A nanobody against SdhE, swap by swap

The starting design is a 115-residue nanobody that sits against helices and loops of the FAD assembly factor SdhE from Alphaproteobacteria. Nothing here was measured in a lab: the structures are predicted, and each effect is judged by how the calculation rates the interface.

Target sequence: MTDASRTPGSQSIPKGAARDSRRKKVLFRCWHRGMKEMDLLLGGFADAEIDSLDEKEMQELEHLLTAHDQDLYAWMTGRKPLPQEWDGPLYRRIIAYHEKAGPAGFSK

Starting design: QLQLVESGGGLVQAGGSMRLSCAASRDQDLYWMGWHRQAPGKQRELVAKIVLDSTTYADSVKGRFTISRDNTKNTVYLQMNSLKVEDTAVYYCAATSLLGRDTYWGQGTQVTVSS

Backbone model:
Amino acid sequence: MTDASRTPGSQSIPKGAARDSRRKKVLFRCWHRGMKEMDLLLGGFADAEIDSLDEKEMQELEHLLTAHDQDLYAWMTGRKPLPQEWDGPLYRRIIAYHEKAGPAGFSK
Amino acid sequence: QLQLVESGGGLVQAGGSMRLSCAASRDQDLYWMGWHRQAPGKQRELVAKIVLDSTTYADSVKGRFTISRDNTKNTVYLQMNSLKVEDTAVYYCAATSLLGRDTYWGQGTQVTVSS
């Protein structure tokens, strides 16, 4: 029986396997946005989660990376409303990651 | 260095309302901000936090308290409605920078709810 990290029909990477070139490229793009805040928000998420993303999540992330940093920052911080076309499960997974992983001083 | 200043506390009757404010010295360090409280003889507990575009509330205050942010003033608010005697505590503002692991706390503001 395969565990949840290697479910049939999933594109996620098994634990201990070498990271494929697509995930390496996306991880690099997440860390090299040119805006420090976006490097941290996207790169921090990707460091923790890139190997567990399935194919749909990878596609959504690759699309999200085409958005401009100033727009992403404004959406993620709630300074501007998030357009419907960008509101997807992967986007919400990024927000949830940061909500849960937040500073120790705020956690229970 | 990030500095947090709370204001707005005081004495209020049960059923009343009060708004706390927390002004931060820098906008760049306001990625995670929130309110904690400590009642006499109790541990400090989270009341509400805002992280990115997400807000979270303790069950005991849901529907009564609202956290909000004014980015033009580097200020976070806690609107407290339908106050109960059980809400009596010192309320602390807290924030953490996106890069760092340092948590900054305000000095606290007393909220006293009388029956």

Numbering runs sequentially along each chain and follows no antibody scheme. From the binder's CDR2 loop, Leu52 rests on a largely hydrophobic patch of the target, Lys49 pairs with target Glu99, and Asp53 pairs with target Arg92. In CDR1, Trp32 lies against target Gly102, Pro103 and Phe106, while Asp27 forms a salt bridge with target Arg79. CDR3 lays Leu98 and Leu99 along the target helix bearing Lys36, Glu37, Leu40 and Leu41. Every swap is made in the best binder so far, called the incumbent.

Trial 1 makes Leu52Thr, replacing a leucine that packs against target Leu41, Met76, Ile95 and His98. The swap is predicted to weaken binding greatly, so the starting design stays. The variant cannot be placed reliably on the target, leaving its contacts unknown. Threonine is shorter and more polar, and probably cannot fill the hydrophobic space that leucine occupies.

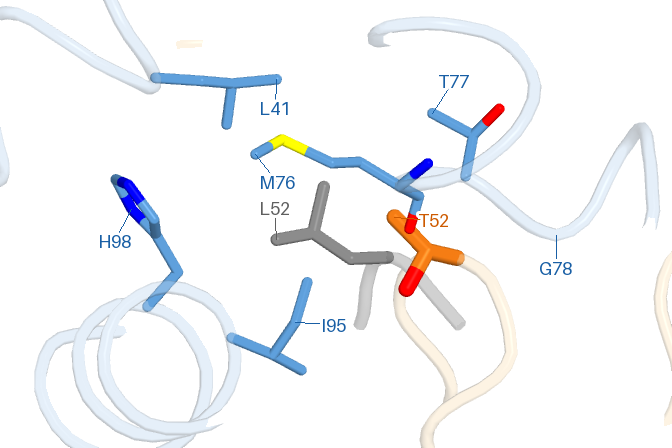
Leu52Thr, overlaid on the incumbent's pose near target Leu41, Met76, Ile95 and His98, with the old side chain gray, the new one orange and target residues blue. Dashes in these pictures mark polar contacts in a single prediction; some don't hold up in repeat predictions, and the text doesn't count them.

Trial 2 combines Gln28Thr in CDR1 with Gly100Thr in CDR3. Neither original residue has a consistent contact with the target. The pair is favored by the calculation and becomes the incumbent. Thr28 only grazes target Arg79, and Thr100 finds no steady partner. Elsewhere, binder Arg69 gains a hydrogen bond to the backbone of target Thr77, while binder Asp27 loses its salt bridge. These contacts do not clearly explain the gain.

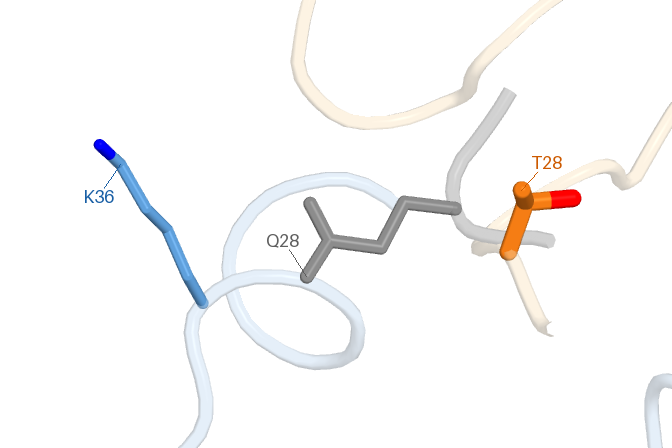
Gln28Thr, shown with target Lys36.

Trial 3 tests Leu30Arg and Arg101Tyr. Leu30 in CDR1 brushes target Arg79, while Arg101 in CDR3 lies against target Phe106 and hydrogen-bonds to its backbone. The variant scores below the incumbent and is dropped. Arg30 forms a salt bridge with target Glu37, and binder Asp27 and Asp29 both pair with target Arg79. However, Tyr101 merely skims target Pro103, and binder Arg69 loses its hydrogen bond. The new charge pairs may be too little to repay the lost backbone bonds and packing.

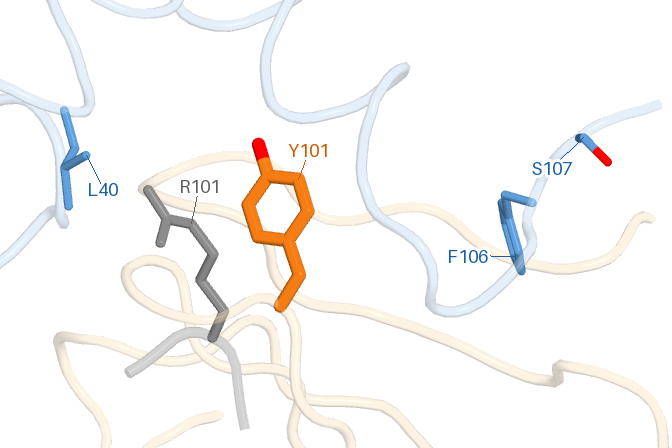
Arg101Tyr, shown with target Leu40, Phe106 and Ser107.

Trial 4 brings Ser54Arg and Leu99Val. Ser54 in CDR2 lightly touches target Ile95 and Glu99, and Leu99 rests on target Lys36 and Glu37. Predicted binding is essentially unchanged, and neither swap is kept. Val99 sits against target Lys36 and Leu40. Arg54 packs against target Ile95 and Glu99 and forms a salt bridge with the latter, but binder Lys49 and Asp53 lose theirs, so gains and losses may cancel.

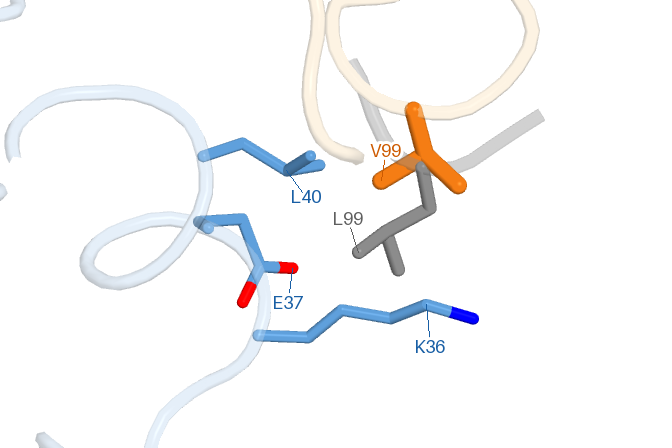
Leu99Val beside target Lys36, Glu37 and Leu40.

Trial 5 pairs Lys49Gln with Leu52Phe, altering both the salt bridge to target Glu99 and the leucine on the hydrophobic patch. The calculation strongly disfavors the pair, which is discarded. No dependable bound arrangement emerges. Glutamine lacks lysine's charge and phenylalanine may be too bulky for the patch, but their effects cannot be separated.

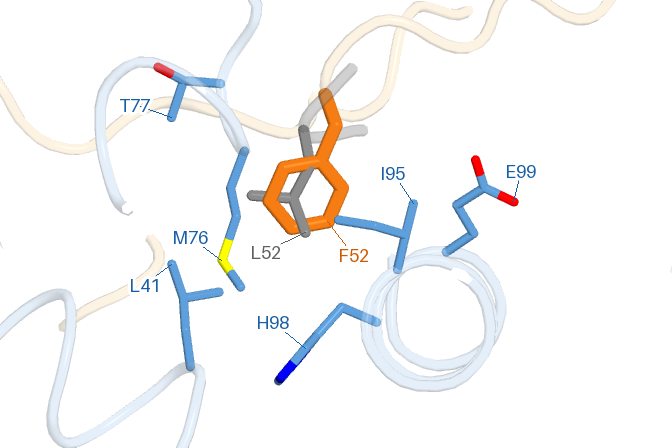
Leu52Phe with target Leu41, Met76, Ile95 and His98.

Trial 6 makes Tyr31Thr and Leu52Val. Tyr31 in CDR1 hydrogen-bonds to the backbone of target Gly102 and leans on target Phe106, while Leu52 occupies its usual patch. The predicted effect is large and negative, and the incumbent stands. Again the binder's placement is too uncertain to read contacts from. Valine is hydrophobic but shorter than leucine, which suggests that reach matters here, although losing the tyrosine could also contribute.

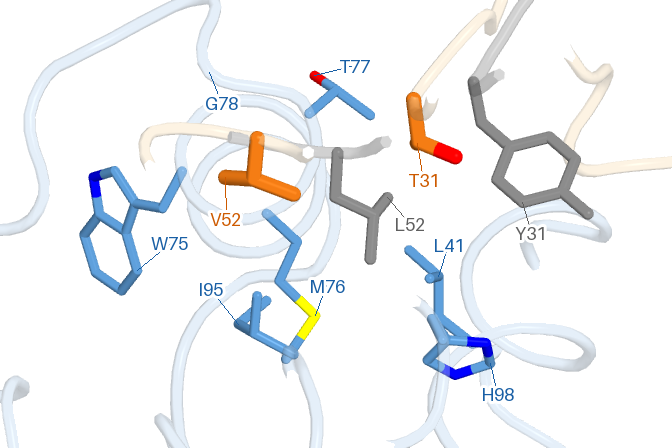
Leu52Val and Tyr31Thr with target Leu41, Met76, Ile95 and His98.

Trial 7 is Asp53Ser alone. The aspartate makes a backbone-to-backbone hydrogen bond with target Met76 and a salt bridge with target Arg92. The variant scores about level with the incumbent and is not carried forward. Serine keeps the backbone bond and gives up the salt bridge, while binder Ser54 settles against target Glu99. That salt bridge therefore seems dispensable.

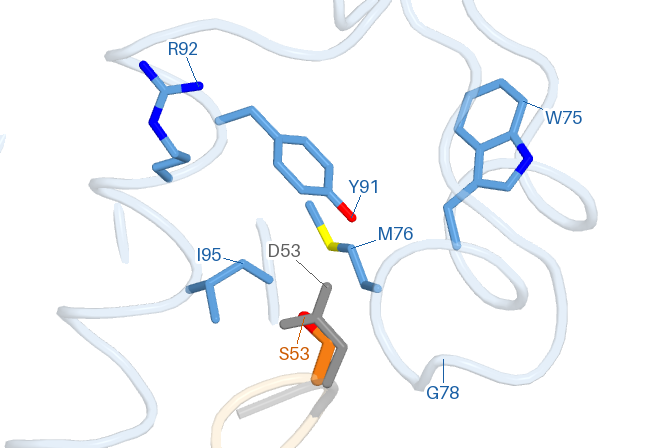
Asp53Ser near target Met76, Arg92 and Ile95.

Trial 8 tries Asp53Thr, replacing the same partner of target Met76 and Arg92. This swap is predicted to strengthen binding and joins the incumbent. Thr53 makes only glancing contacts with target Trp75 through Gly78 and Ile95. Binder Ser54 again meets target Glu99, and binder Asn71 gains a hydrogen bond to the backbone of target Thr77. Since serine also removed the charge without benefit, threonine's branched shape may be what helps seat the loop.

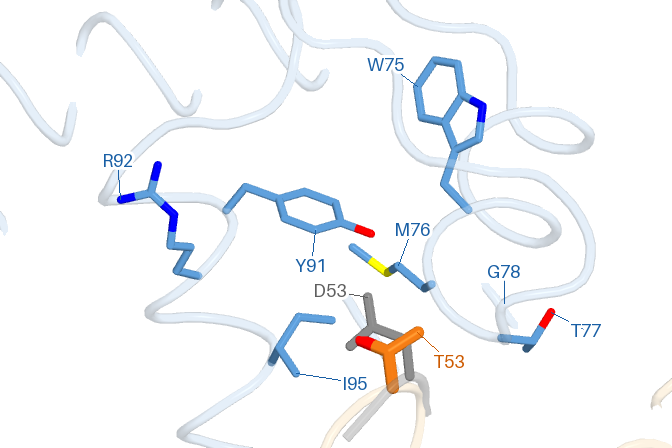
Asp53Thr near target Trp75, Met76, Thr77, Arg92 and Ile95.

Trial 9 changes CDR1 with Asp29Leu and Tyr31Ile. In this incumbent, Asp29 just reaches target Glu37 and Tyr73, and Tyr31 only skims target Gly102 and Pro103. The predicted effect is neutral, so both swaps are left behind. Leu29 packs against target Glu37 and Tyr73, Ile31 brushes target Leu41 and His98, and binder His36 and Lys49 gain hydrogen bonds to the target backbone. Binder Leu98 and Leu99 lose their packing against target Glu37, perhaps offsetting those gains.

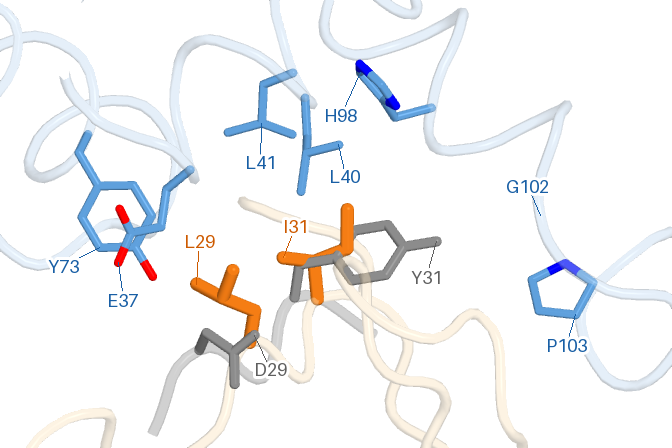
Asp29Leu and Tyr31Ile with target Glu37, Leu41, Tyr73, His98 and Pro103.

Trial 10 combines Tyr31Val with Leu99Asp. Tyr31 has its faint contacts with target Gly102 and Pro103, and Leu99 lies on target Lys36 and Glu37. The variant is predicted to bind more tightly and becomes the incumbent. Val31 has no stable contact, while Asp99 forms a salt bridge with target Lys36. Binder His36 and Lys49 gain hydrogen bonds to the backbones of target Gly105 and Phe106, respectively, though these also appeared in trial 9 without a net benefit. The charge pair is a plausible help, but neither swap can be credited alone.

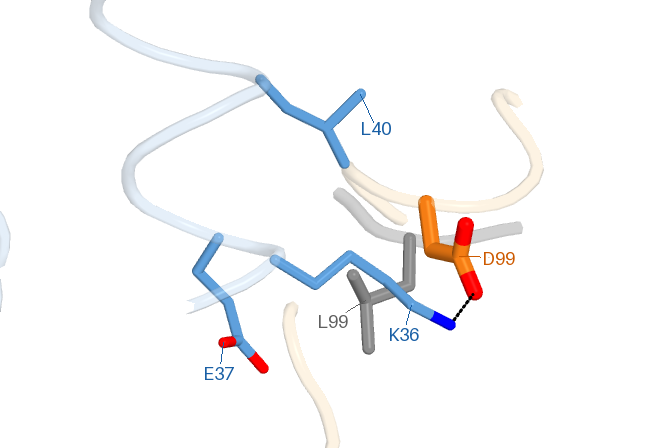
Leu99Asp beside target Lys36, Glu37 and Leu40.

Trial 11 makes Met33Tyr and Thr53Asp. Met33 in CDR1 grazes target Phe106, and Thr53 by now has the backbone hydrogen bond to target Met76. The pair scores far below the incumbent and is rejected. Tyr33 still only grazes target Phe106. Asp53 keeps the backbone bond and regains the salt bridge to target Arg92, but binder Lys49 and Ser54 each lose a contact with target Glu99. Reversing trial 8 probably accounts for some of the cost, and the bulkier tyrosine may add to it.

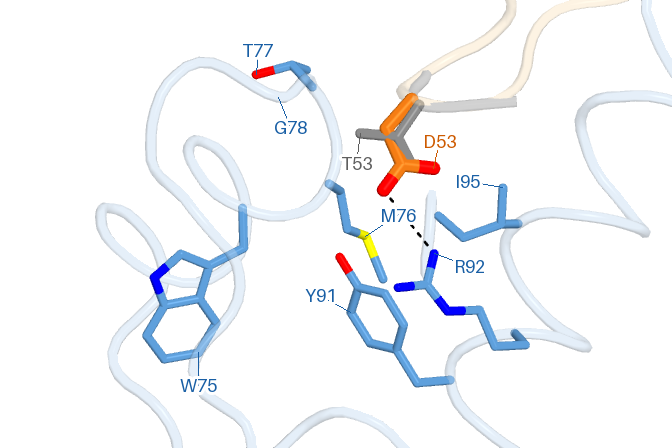
Thr53Asp near target Met76, Thr77, Arg92 and Ile95.

Trial 12 is Thr96Arg, at a CDR3 position nestled against target Pro103 and Phe106. The variant is predicted to bind more weakly, and threonine stays. Arg96 keeps the contact with target Pro103 but loses the one with Phe106. A compact side chain probably fits this loop surface better than a long, charged one.

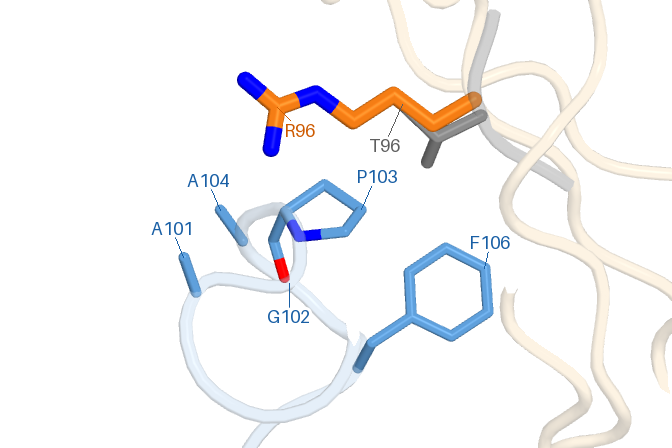
Thr96Arg beside target Gly102, Pro103 and Phe106.

Trial 13 tests Lys49Tyr with Leu98Val. Lys49 contacts target Glu99 and Phe106, hydrogen-bonds to both backbones and pairs with the glutamate's charge. Leu98 covers target Glu37, Leu40 and Leu41. The calculation strongly disfavors this variant, and it is set aside. Tyr49 retains only packing against target Phe106, Val98 no longer reaches target Leu41, and binder Asp29 comes close to the like charge of target Glu37. Lost polar bonds and lost hydrophobic reach could both contribute.

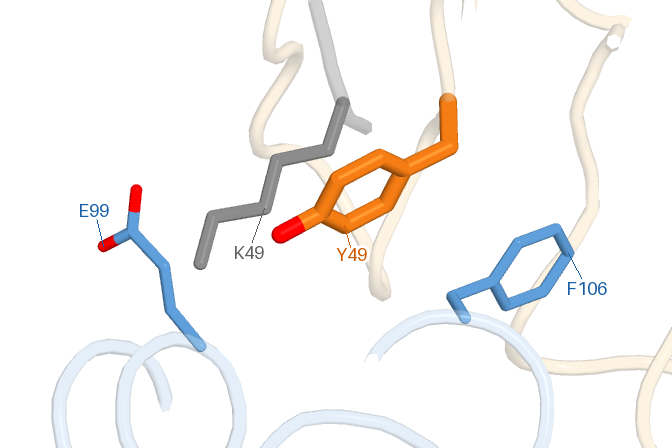
Lys49Tyr with target Glu99 and Phe106.

Trial 14 makes Asp99Phe, replacing the binder's salt-bridge partner for target Lys36. The calculation finds little difference, and aspartate is retained. Phe99 spreads across target Lys36, Glu37 and Leu40. Broader packing apparently substitutes for the charge pair, so this position does not seem to require an acid.

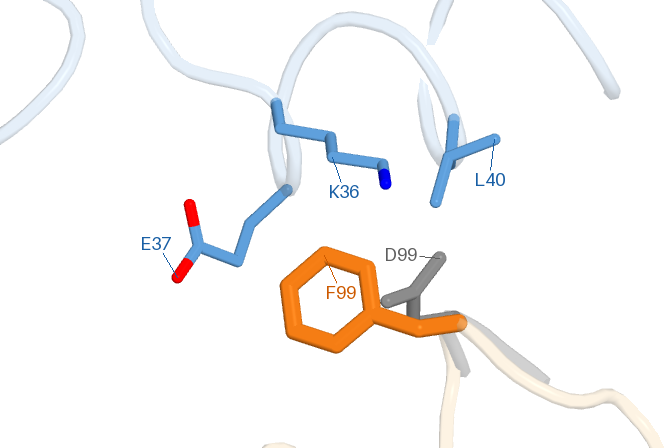
Asp99Phe beside target Lys36, Glu37 and Leu40.

Trial 15 pairs Met33Val with Ser54Gly. Met33 lightly touches target Phe106, and Ser54 rests against target Glu99. Binding is predicted to weaken sharply, so neither is kept. Val33 has no steady contact, and Gly54 scarcely reaches the glutamate. Binder Lys49 also loses its salt bridge, and binder His36 its bond to target Gly105. The original residues may help position these neighbors, and glycine may loosen CDR2.

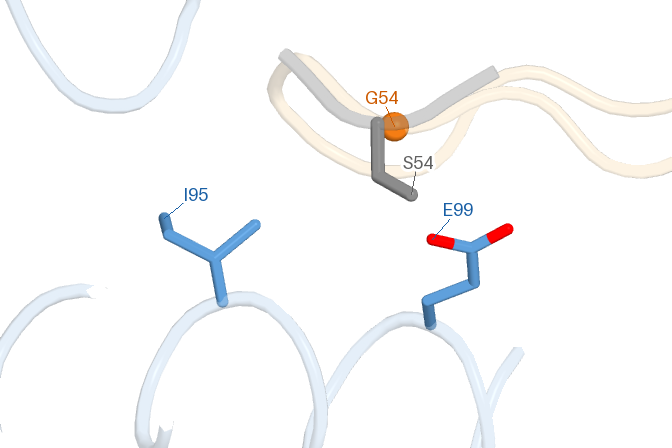
Ser54Gly with target Ile95 and Glu99.

Trial 16 combines Val51Phe with Thr96Arg. Val51 in CDR2 sits on target His98 and Glu99, and Thr96 on target Pro103 and Phe106. The predicted effect is strongly negative, leaving the incumbent in place. Phe51 keeps valine's partners, but Arg96 hardly meets target Pro103. Binder His36 and Thr53 lose their hydrogen bonds, and binder Ala94 leaves target Phe106. The drop exceeds that of Thr96Arg alone, suggesting that the large ring disturbs the surrounding fit.

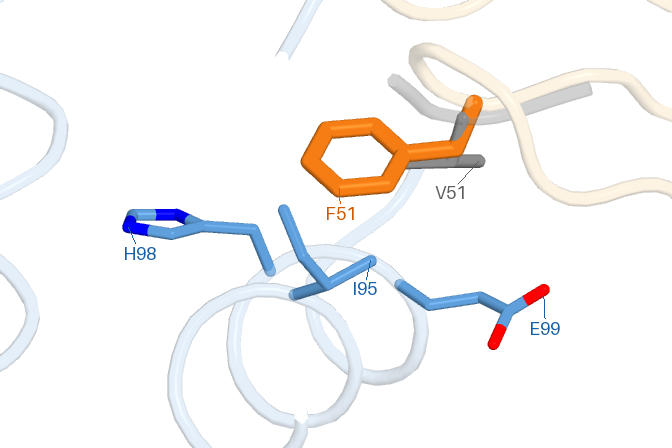
Val51Phe with target Ile95, His98 and Glu99.

Trial 17 makes Thr53Val and Thr96Asn. Thr53 bonds through its backbone to target Met76, and Thr96 touches target Pro103 and Phe106. The pair scores below the incumbent and is not adopted. Both new residues preserve those contacts, and Val53 adds packing against target Thr77 and Ile95. The contacts do not explain the decline.

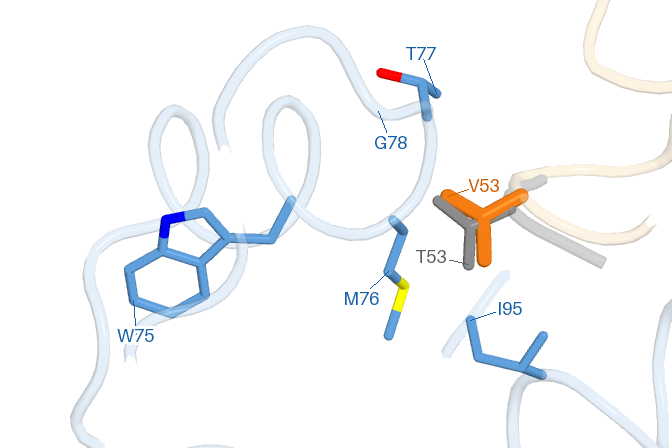
Thr53Val near target Met76, Thr77 and Ile95.

The best design overall is the one from trial 10, which scores far above the start and has a confidently predicted interface. It carries Gln28Thr, Tyr31Val, Asp53Thr, Leu99Asp and Gly100Thr.

Final design: QLQLVESGGGLVQAGGSMRLSCAASRDTDLVWMGWHRQAPGKQRELVAKIVLTSTTYADSVKGRFTISRDNTKNTVYLQMNSLKVEDTAVYYCAATSLDTRDTYWGQGTQVTVSS

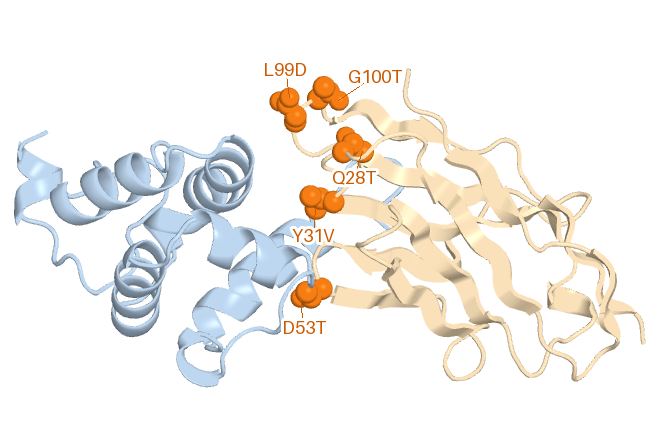
The whole final complex, with the target pale blue, the binder pale orange and side chains that differ from the start as orange spheres.

Against this target, the predictions favor a closely fitted CDR2. Binder position 52 is best served by leucine, lying against target Leu41, Met76, Ile95 and His98. Every variant with a shorter or bulkier residue there fares far worse, although only threonine is tested alone. Around it, the favored binder has Lys49 bridging target Glu99 and Phe106, a compact Val51, and Ser54 against target Glu99, though the evidence for each comes from paired swaps. At binder position 53, threonine is preferred to aspartate or serine.

Along the target loop from Gly102 to Phe106, the favored binder presents Trp32, His36 and Ala94, none of which is varied, together with a small Thr96. It also keeps Met33, as both variants replacing it fare poorly. Binder Leu98 covers target Leu40 and Leu41, while binder position 99 is tolerant, accepting either an acid for target Lys36 or a hydrophobic side chain.

The predictions argue against crowding binder positions 51 and 96, reshaping Leu52, or giving up the bonds made by Lys49. They also give little reason to add salt bridges for their own sake, since several variants gain one, lose contacts elsewhere and end up no better or worse.